Designing a nanobody against the sulfur reduction protein DsrE

The target was the sulfur reduction protein DsrE from Acholeplasmataceae, possibly a single domain of it. The binder, a 123-residue nanobody, was modelled against a site made of helices and adjoining loops.

Target sequence: MKVLFHIDEISKWSLLSANIKNILKENPSLSVSVVANAEAVDLFATQISLEKNVTYFVCNNALTSRKIDKTKLVSNIEITPSGVYKILLLQEEGYKYIKP

Starting nanobody: QVQLVESGGGLVQAGGSLRLSCAASGFSISAFPMGWYRQAPGKEREFVAAIDPNGGSTYYADSVKGRFTISRDNAKNTVYLQMNSLKPEDTAVYYCAVLLLYRSTGELKAVYWGQGTQVTVSS

A model of the two together, with the target as the first chain:
């Protein structure tokens, strides 16, 4: 099973982190991805902790429009050209969409 | 529905004290640094104080060091500013804010703002 979480608000970070922990407790073999766009991309320029074995995609269009230095993002993330398009592609790959 | 509501402002004589409160709703403040800013008439909004998510470190503008104390109660989703030894130059609208600490600059930047509470210090 594959799950995709979408975050676009800074204020949802704690809820997102809790949701990921809870779903992996229910099924540790889940493939979990996160797509961040809009204001939420700012989080990845701060001292946040990422969940283990989760793939994080950060929208480049949002990073550019918000003037965030991509060389200063947390490690272990992937920059994707368009967050919305990545959401589409992941759903085509069979990911189930959840927005906390 | 992210909301920050300041209270505790008012009129006070110089040398007096006030305690401001900032109640957050729609999200938890526990993950974020929080801050207080102020804006006097005709001036730009300026930094007053900030506090780490767990309350471990506090930061103050030079103009308020030793007189103001920021604190937080994450269980009540609330941030406080104790203001002692107030001066007429402390007169301003005081704003609570959610902050992010950016890695590239070390800058604390406000990303959500409250509506503000007026503090007036008479001589």

The site included target residues Glu9 to Ser11, Trp13, Ser14, Glu39, Asp42 to Ile48, Asp69 and Lys72 to Val74. The nanobody met it with CDR1 and CDR3. Numbering runs sequentially along each chain and follows no antibody scheme. All structures and binding effects here were predicted by computation, not measured. In each round a script made swaps in the best design so far, called the baseline, which was replaced only when a variant improved on it.

Round 1 combined Phe27Ile/Tyr112Ala. In CDR1, Phe27 lay against target Ser11. In CDR3, Tyr112 rested on target Ser11 and Glu39, hydrogen bonding to Glu39 and the Ser11 backbone. The pair was predicted to be deleterious. Ile27 still reached Ser11, but Ala112 made no lasting contact. Losing the tyrosine's interactions was the likelier cause, though the swaps were not separated.

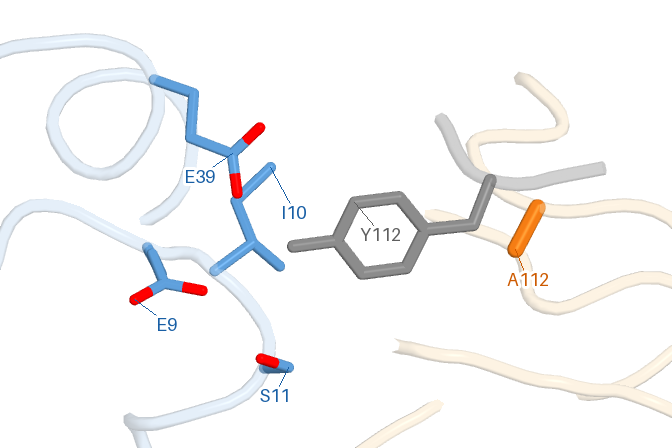
Tyr112Ala beside target Ile10, Ser11 and Glu39, with the old side chain in gray, the new one in orange and target residues in blue. In every panel, a dashed line is a polar contact in that particular model; the text goes by what most predictions agree on, which may be fewer bonds.

Round 2 tried Tyr112Val alone, replacing the ring that linked target Ser11 and Glu39. Predicted affinity decreased sharply. The complex could no longer be modelled with confidence, probably because valine is too short to span that space and has no polar tip.

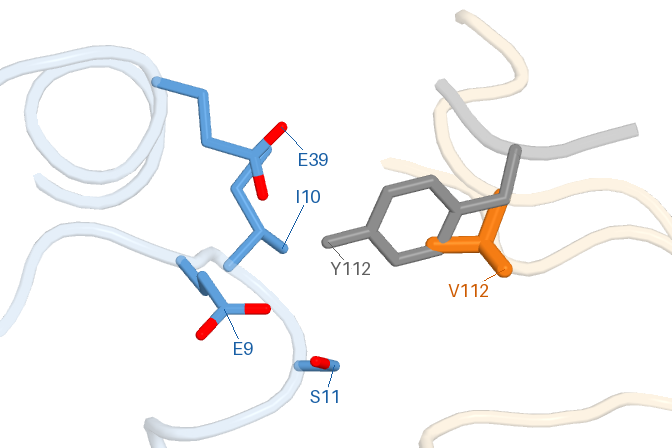
Tyr112Val with target Ile10, Ser11 and Glu39.

Round 3 paired Pro33Asp/Ser104Ala. Pro33 in CDR1 had no regular partner on the target, while Ser104 in CDR3 touched target Lys72. The predicted effect was neutral, and the baseline stood. Asp33 also stayed clear of the target, Ala104 kept the Lys72 contact, and binder Arg103 gained a hydrogen bond to the Lys72 backbone. The serine hydroxyl seemed dispensable, unless opposing effects cancelled.

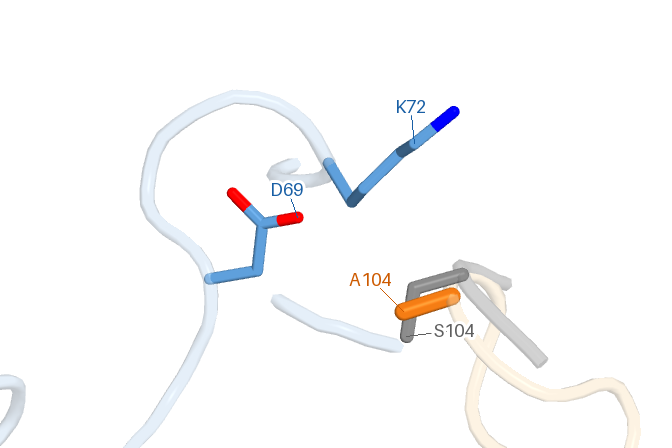
Ser104Ala near target Asp69 and Lys72.

In round 4, Tyr112Phe removed only the hydroxyl from the tyrosine bonded to target Glu39 and the Ser11 backbone. The predicted effect was negative. Phe112 had no persistent contact, and gains elsewhere (binder Val2 against Ser11, binder Arg103 bonded to the Lys72 backbone) did not compensate. This suggested that the hydroxyl held the ring in place.

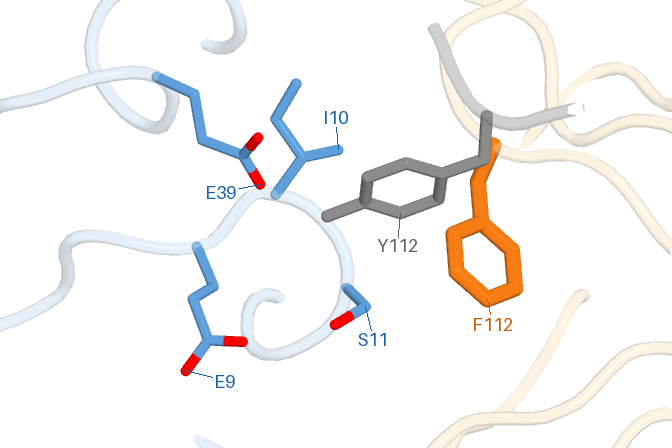
Tyr112Phe alongside target Ile10, Ser11 and Glu39.

Round 5 made Arg103Met in CDR3. The arginine lay across target Ala45, Thr46, Gln47 and Val74, with a main-chain hydrogen bond to Ala45. Predicted affinity increased, and the variant became the baseline. Met103 kept all of this and also reached Leu73. A flexible, uncharged chain probably suited the greasy Leu73 and Val74 patch better than a positive charge near target Lys72.

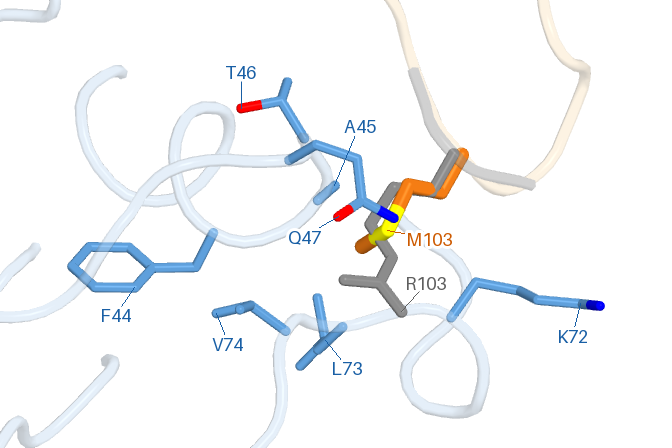
Arg103Met among target Ala45, Thr46, Gln47, Leu73 and Val74.

Round 6 tested Tyr102Phe, at a CDR3 residue that leaned on target Asp42 and Ala45 and hydrogen bonded to Asp42. This was predicted to be deleterious. The ring stayed against both residues but the hydrogen bond was gone, pointing to the value of a donor for the Asp42 carboxylate.

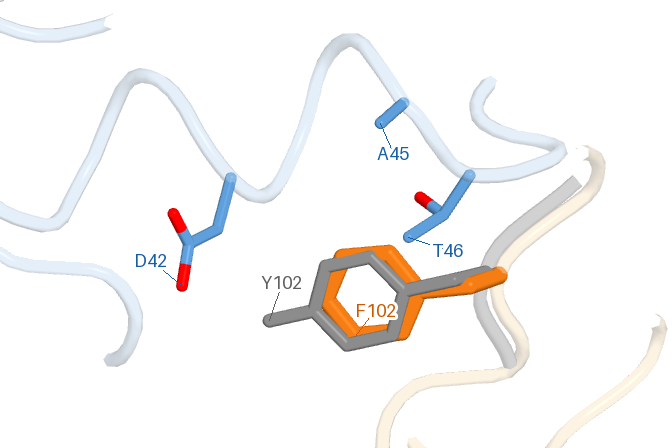
Tyr102Phe with target Asp42, Ala45 and Thr46.

Round 7 brought Phe32Gly, stripping a CDR1 ring that sat against target Ile10. The predicted effect was strongly negative. No reliable binding arrangement emerged. Glycine presumably left Ile10 uncovered and may also have loosened the loop.

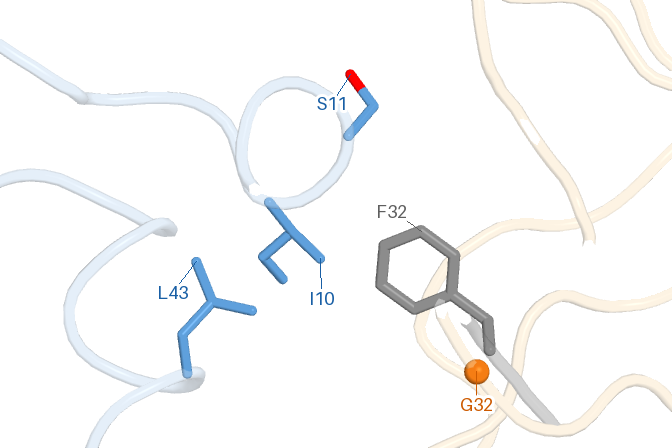
Phe32Gly laid onto the earlier design's pose, with target Ile10, Ser11 and Leu43.

In round 8 the swap was Leu100Thr. This CDR3 leucine nestled among target Ile10, Asp42 and Thr46. Predicted affinity decreased steeply. The nanobody's placement became uncertain, plausibly because the shorter, more polar threonine could not fill the space next to Ile10.

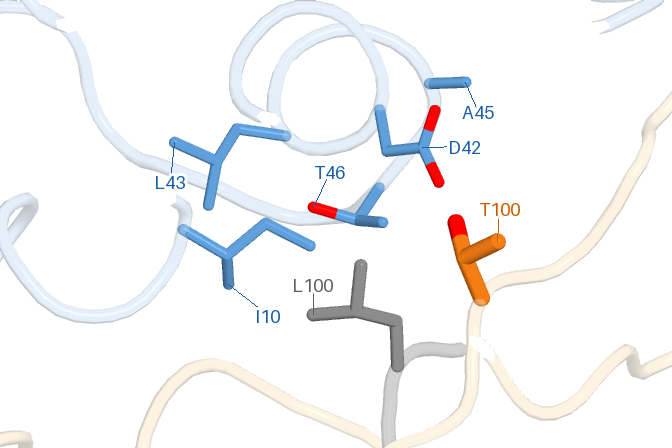
Leu100Thr amid target Ile10, Asp42, Leu43 and Thr46.

Round 9 introduced Ser104Asn where the serine met target Lys72. The swap was predicted to be deleterious. Asn104 still touched Lys72, so the contacts did not explain the loss. Given that alanine had been tolerated in round 3, a small side chain may fit best here.

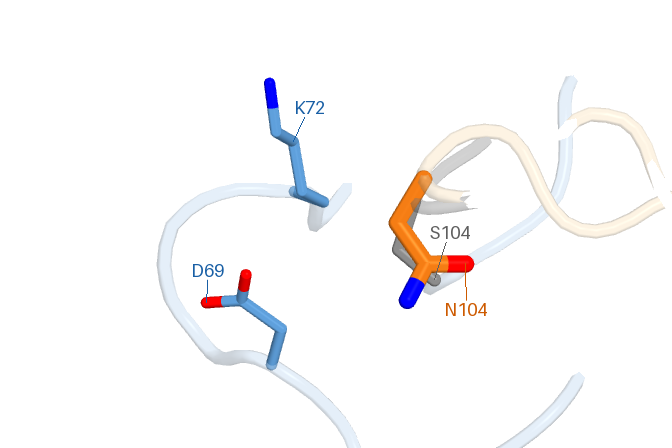
Ser104Asn next to target Asp69 and Lys72.

Round 10 made Ala31Phe in CDR1, where the alanine only grazed target Ser14. The predicted effect was positive, and Phe31 joined the baseline. The new ring settled against Trp13 and Ser14, while binder Met103 lost touch with Val74. The gain probably came from covering aromatic surface that alanine could not reach.

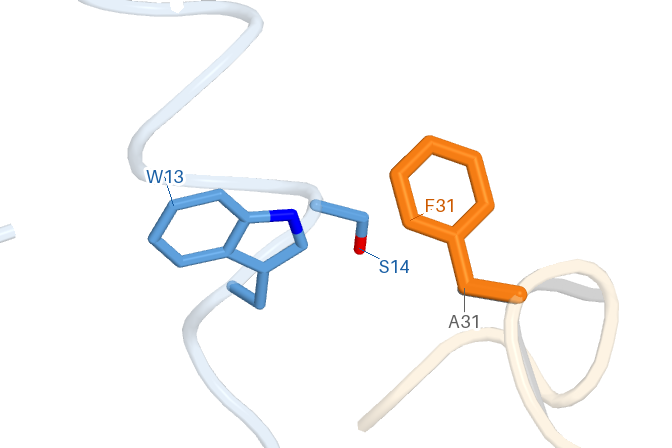
Ala31Phe beside target Trp13 and Ser14.

Round 11 tried Tyr112Lys. The tyrosine now hydrogen bonded to the backbone of target Ile10 as well as to that of Ser11 and to Glu39. The swap was predicted to be highly deleterious. Lys112 merely brushed Ser11 and did not pair with Glu39, although binder Val2 came against Ser11. A flexible charged chain was evidently a poor substitute for a rigid ring.

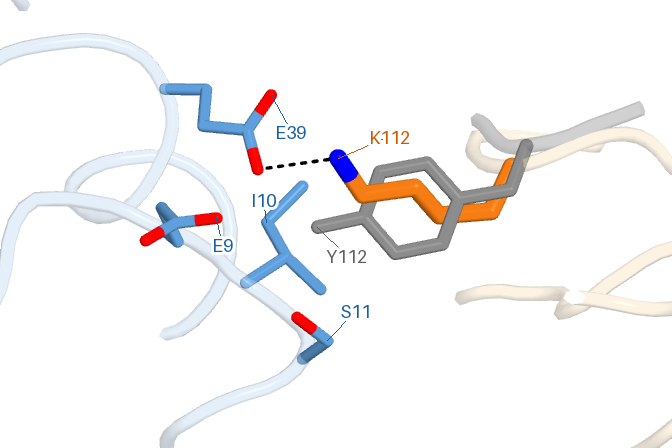
Tyr112Lys with target Ile10, Ser11 and Glu39.

Round 12 combined Leu101Arg/Gly106Arg in CDR3. Leu101 made glancing contact with target Ala45 and Thr46, and Gly106 had no consistent contact. Together they were predicted to be beneficial, and both were carried forward. Arg101 only skimmed the same residues and Arg106 found no partner, so the contacts left the gain unexplained. Long-range attraction to the site's acidic residues or a change in loop shape was possible, and neither swap could be credited alone.

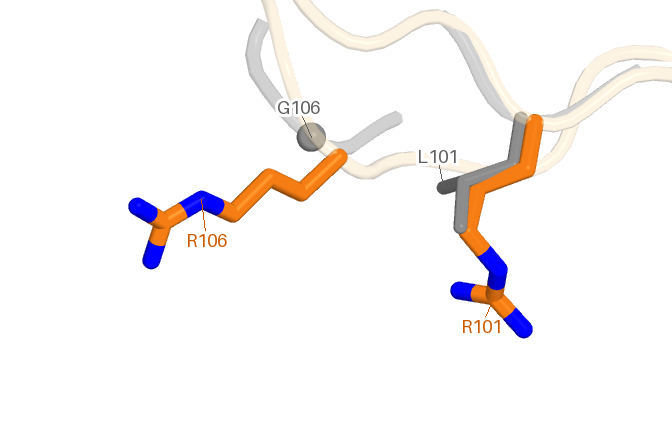
Leu101Arg/Gly106Arg, with no target residue close enough to be drawn.

In round 13, Tyr112Arg replaced the tyrosine that lay on, and hydrogen bonded with, target Ile10, Ser11 and Glu39. Predicted affinity decreased greatly. Arg112 formed a salt bridge with Glu39 but gave up the packing and the backbone bonds. Matching the charge apparently could not make up for them.

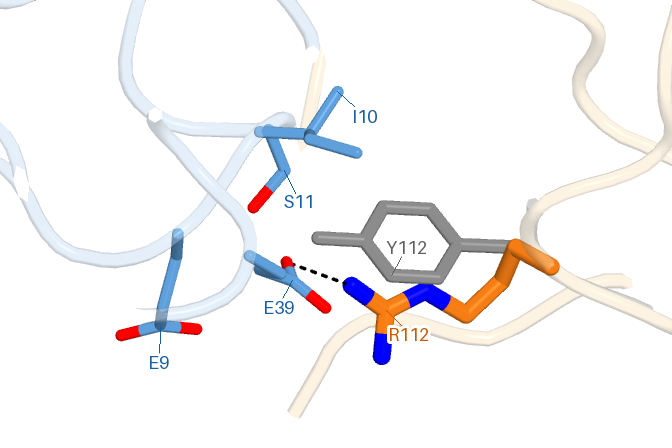
Tyr112Arg near target Ile10, Ser11 and Glu39.

Round 14 tested Phe27Tyr, adding a hydroxyl to the CDR1 ring against target Ser11. The predicted effect was negative. Tyr27 kept that contact and gained no hydrogen bond. The contacts offered no clear reason, though an unpartnered hydroxyl may have carried a cost.

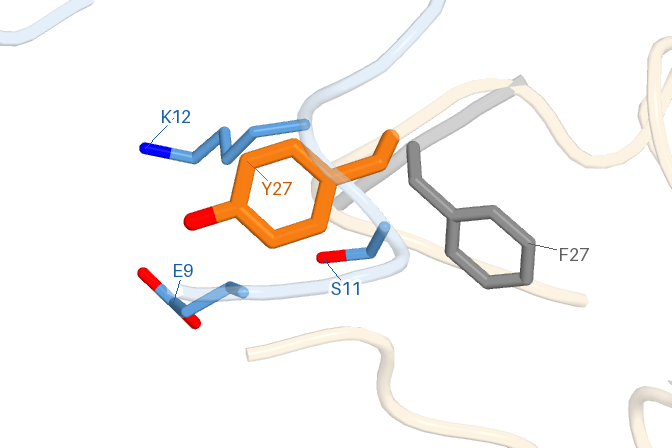
Phe27Tyr with target Glu9, Ser11 and Lys12.

Round 15 made Phe32Trp, enlarging the ring that covered target Ile10 and Ser11. This was predicted to be strongly deleterious. Trp32 kept both contacts and even extended to Trp13, so broader contact did not mean a better fit. With glycine also disfavored, the space seemed sized for phenylalanine.

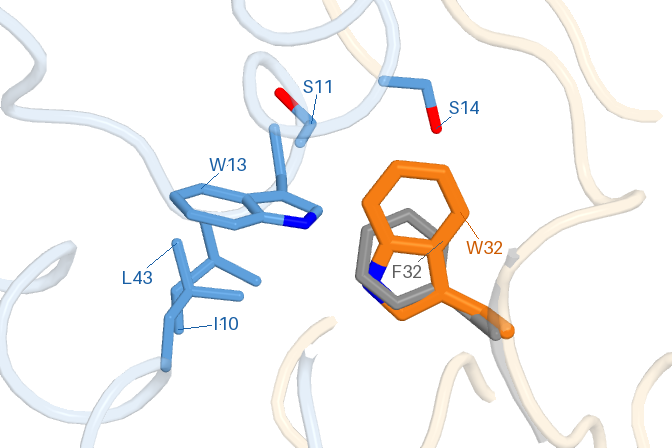
Phe32Trp among target Ile10, Ser11, Trp13 and Leu43.

Round 16 tried Met103Ile. The methionine lay along target Ala45 to Gln47, Leu73 and, once again, Val74. Predicted affinity was essentially unchanged, so methionine stayed. Ile103 preserved the main-chain bond to Ala45 and traded Val74 for Lys72, suggesting that this patch accepts more than one hydrophobic shape.

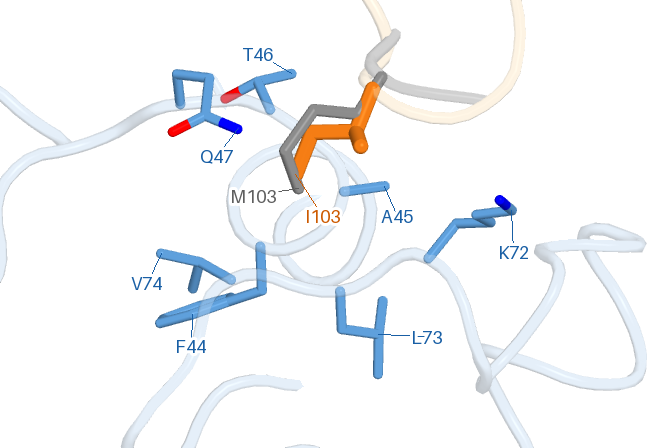
Met103Ile with target Ala45, Thr46, Gln47, Lys72, Leu73 and Val74.

Round 17 repeated Leu100Thr on the newer baseline, where the leucine still met target Ile10, Asp42 and Thr46. The predicted effect was again very negative. No dependable model of the complex resulted, so the intervening gains had apparently not eased the reliance on this leucine.

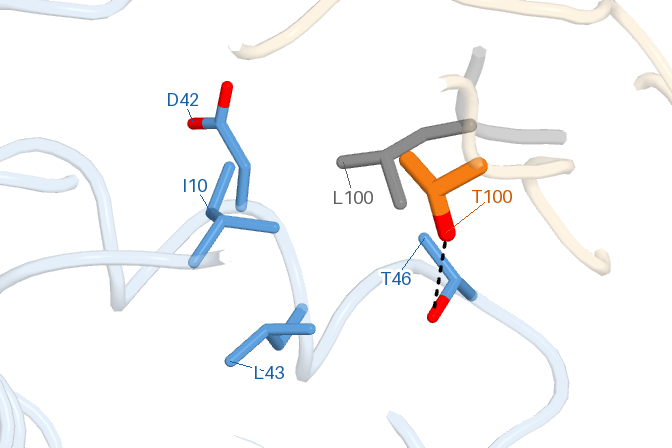
Leu100Thr beside target Ile10, Asp42, Leu43 and Thr46.

Round 18 put Leu100Val into the same space between target Ile10, Asp42 and Thr46. It was predicted to be severely deleterious. The binding mode was left unresolved. Since valine is nonpolar, threonine's hydroxyl was unlikely to be the whole problem; both residues are shorter than leucine and branch next to the backbone.

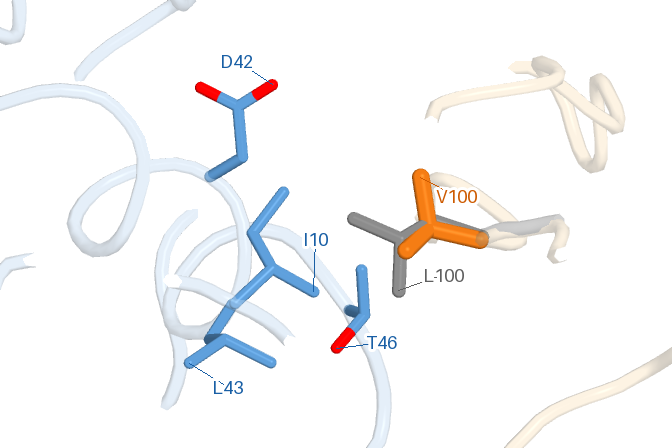
Leu100Val near target Ile10, Asp42, Leu43 and Thr46.

Round 19 tested Leu100Gln, another replacement for the leucine against target Ile10, Asp42 and Thr46. Predicted affinity decreased by a wide margin. Here too the nanobody could not be placed reliably. Glutamine has the reach but is polar, so the position seemed to need both leucine's length and its hydrophobicity.

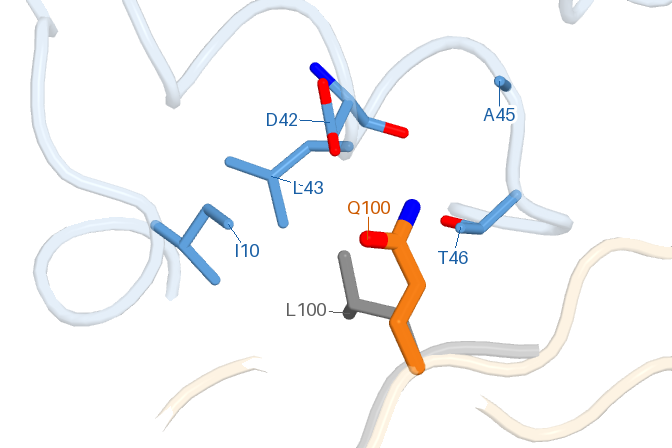
Leu100Gln laid onto the earlier design's pose, with target Ile10, Asp42, Leu43 and Thr46.

The best design was the baseline set in round 12, carrying Ala31Phe/Leu101Arg/Arg103Met/Gly106Arg. Its predicted affinity was far above that of the start, and its interface was modelled with confidence. In that model binder Phe31 lay against target Trp13 and Ile48.

Final nanobody: QVQLVESGGGLVQAGGSLRLSCAASGFSISFFPMGWYRQAPGKEREFVAAIDPNGGSTYYADSVKGRFTISRDNAKNTVYLQMNSLKPEDTAVYYCAVLLRYMSTRELKAVYWGQGTQVTVSS

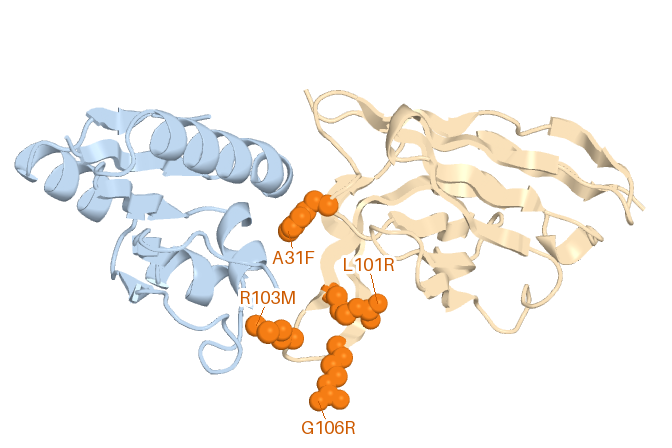
The whole final complex, with the target in pale blue, the binder in pale orange and side chains that differ from the start as orange spheres.

Overall, the predictions favored a closely fitted core around target Ile10, built on binder Phe32, Leu100 and Tyr112, with Val111 alongside and Phe27 on Ser11. Position 32 preferred phenylalanine to a tiny or a larger residue, and position 100 preferred leucine to short branched or polar ones. The target's acids were best served by tyrosines offering both a ring and a hydroxyl: binder Tyr112 for Glu39 and the nearby backbone, and Tyr102 for Asp42.

Around that core, the predictions favored an aromatic ring at binder position 31 against target Trp13, a hydrophobic side chain at 103 toward Leu73 with its main-chain bond to Ala45 intact, and a small residue at 104. Arginines at 101 and 106 were favored as a pair, for unclear reasons. The changes to avoid were resizing the core, removing either tyrosine hydroxyl, adding one at 27, and trading Tyr112 for a positive charge.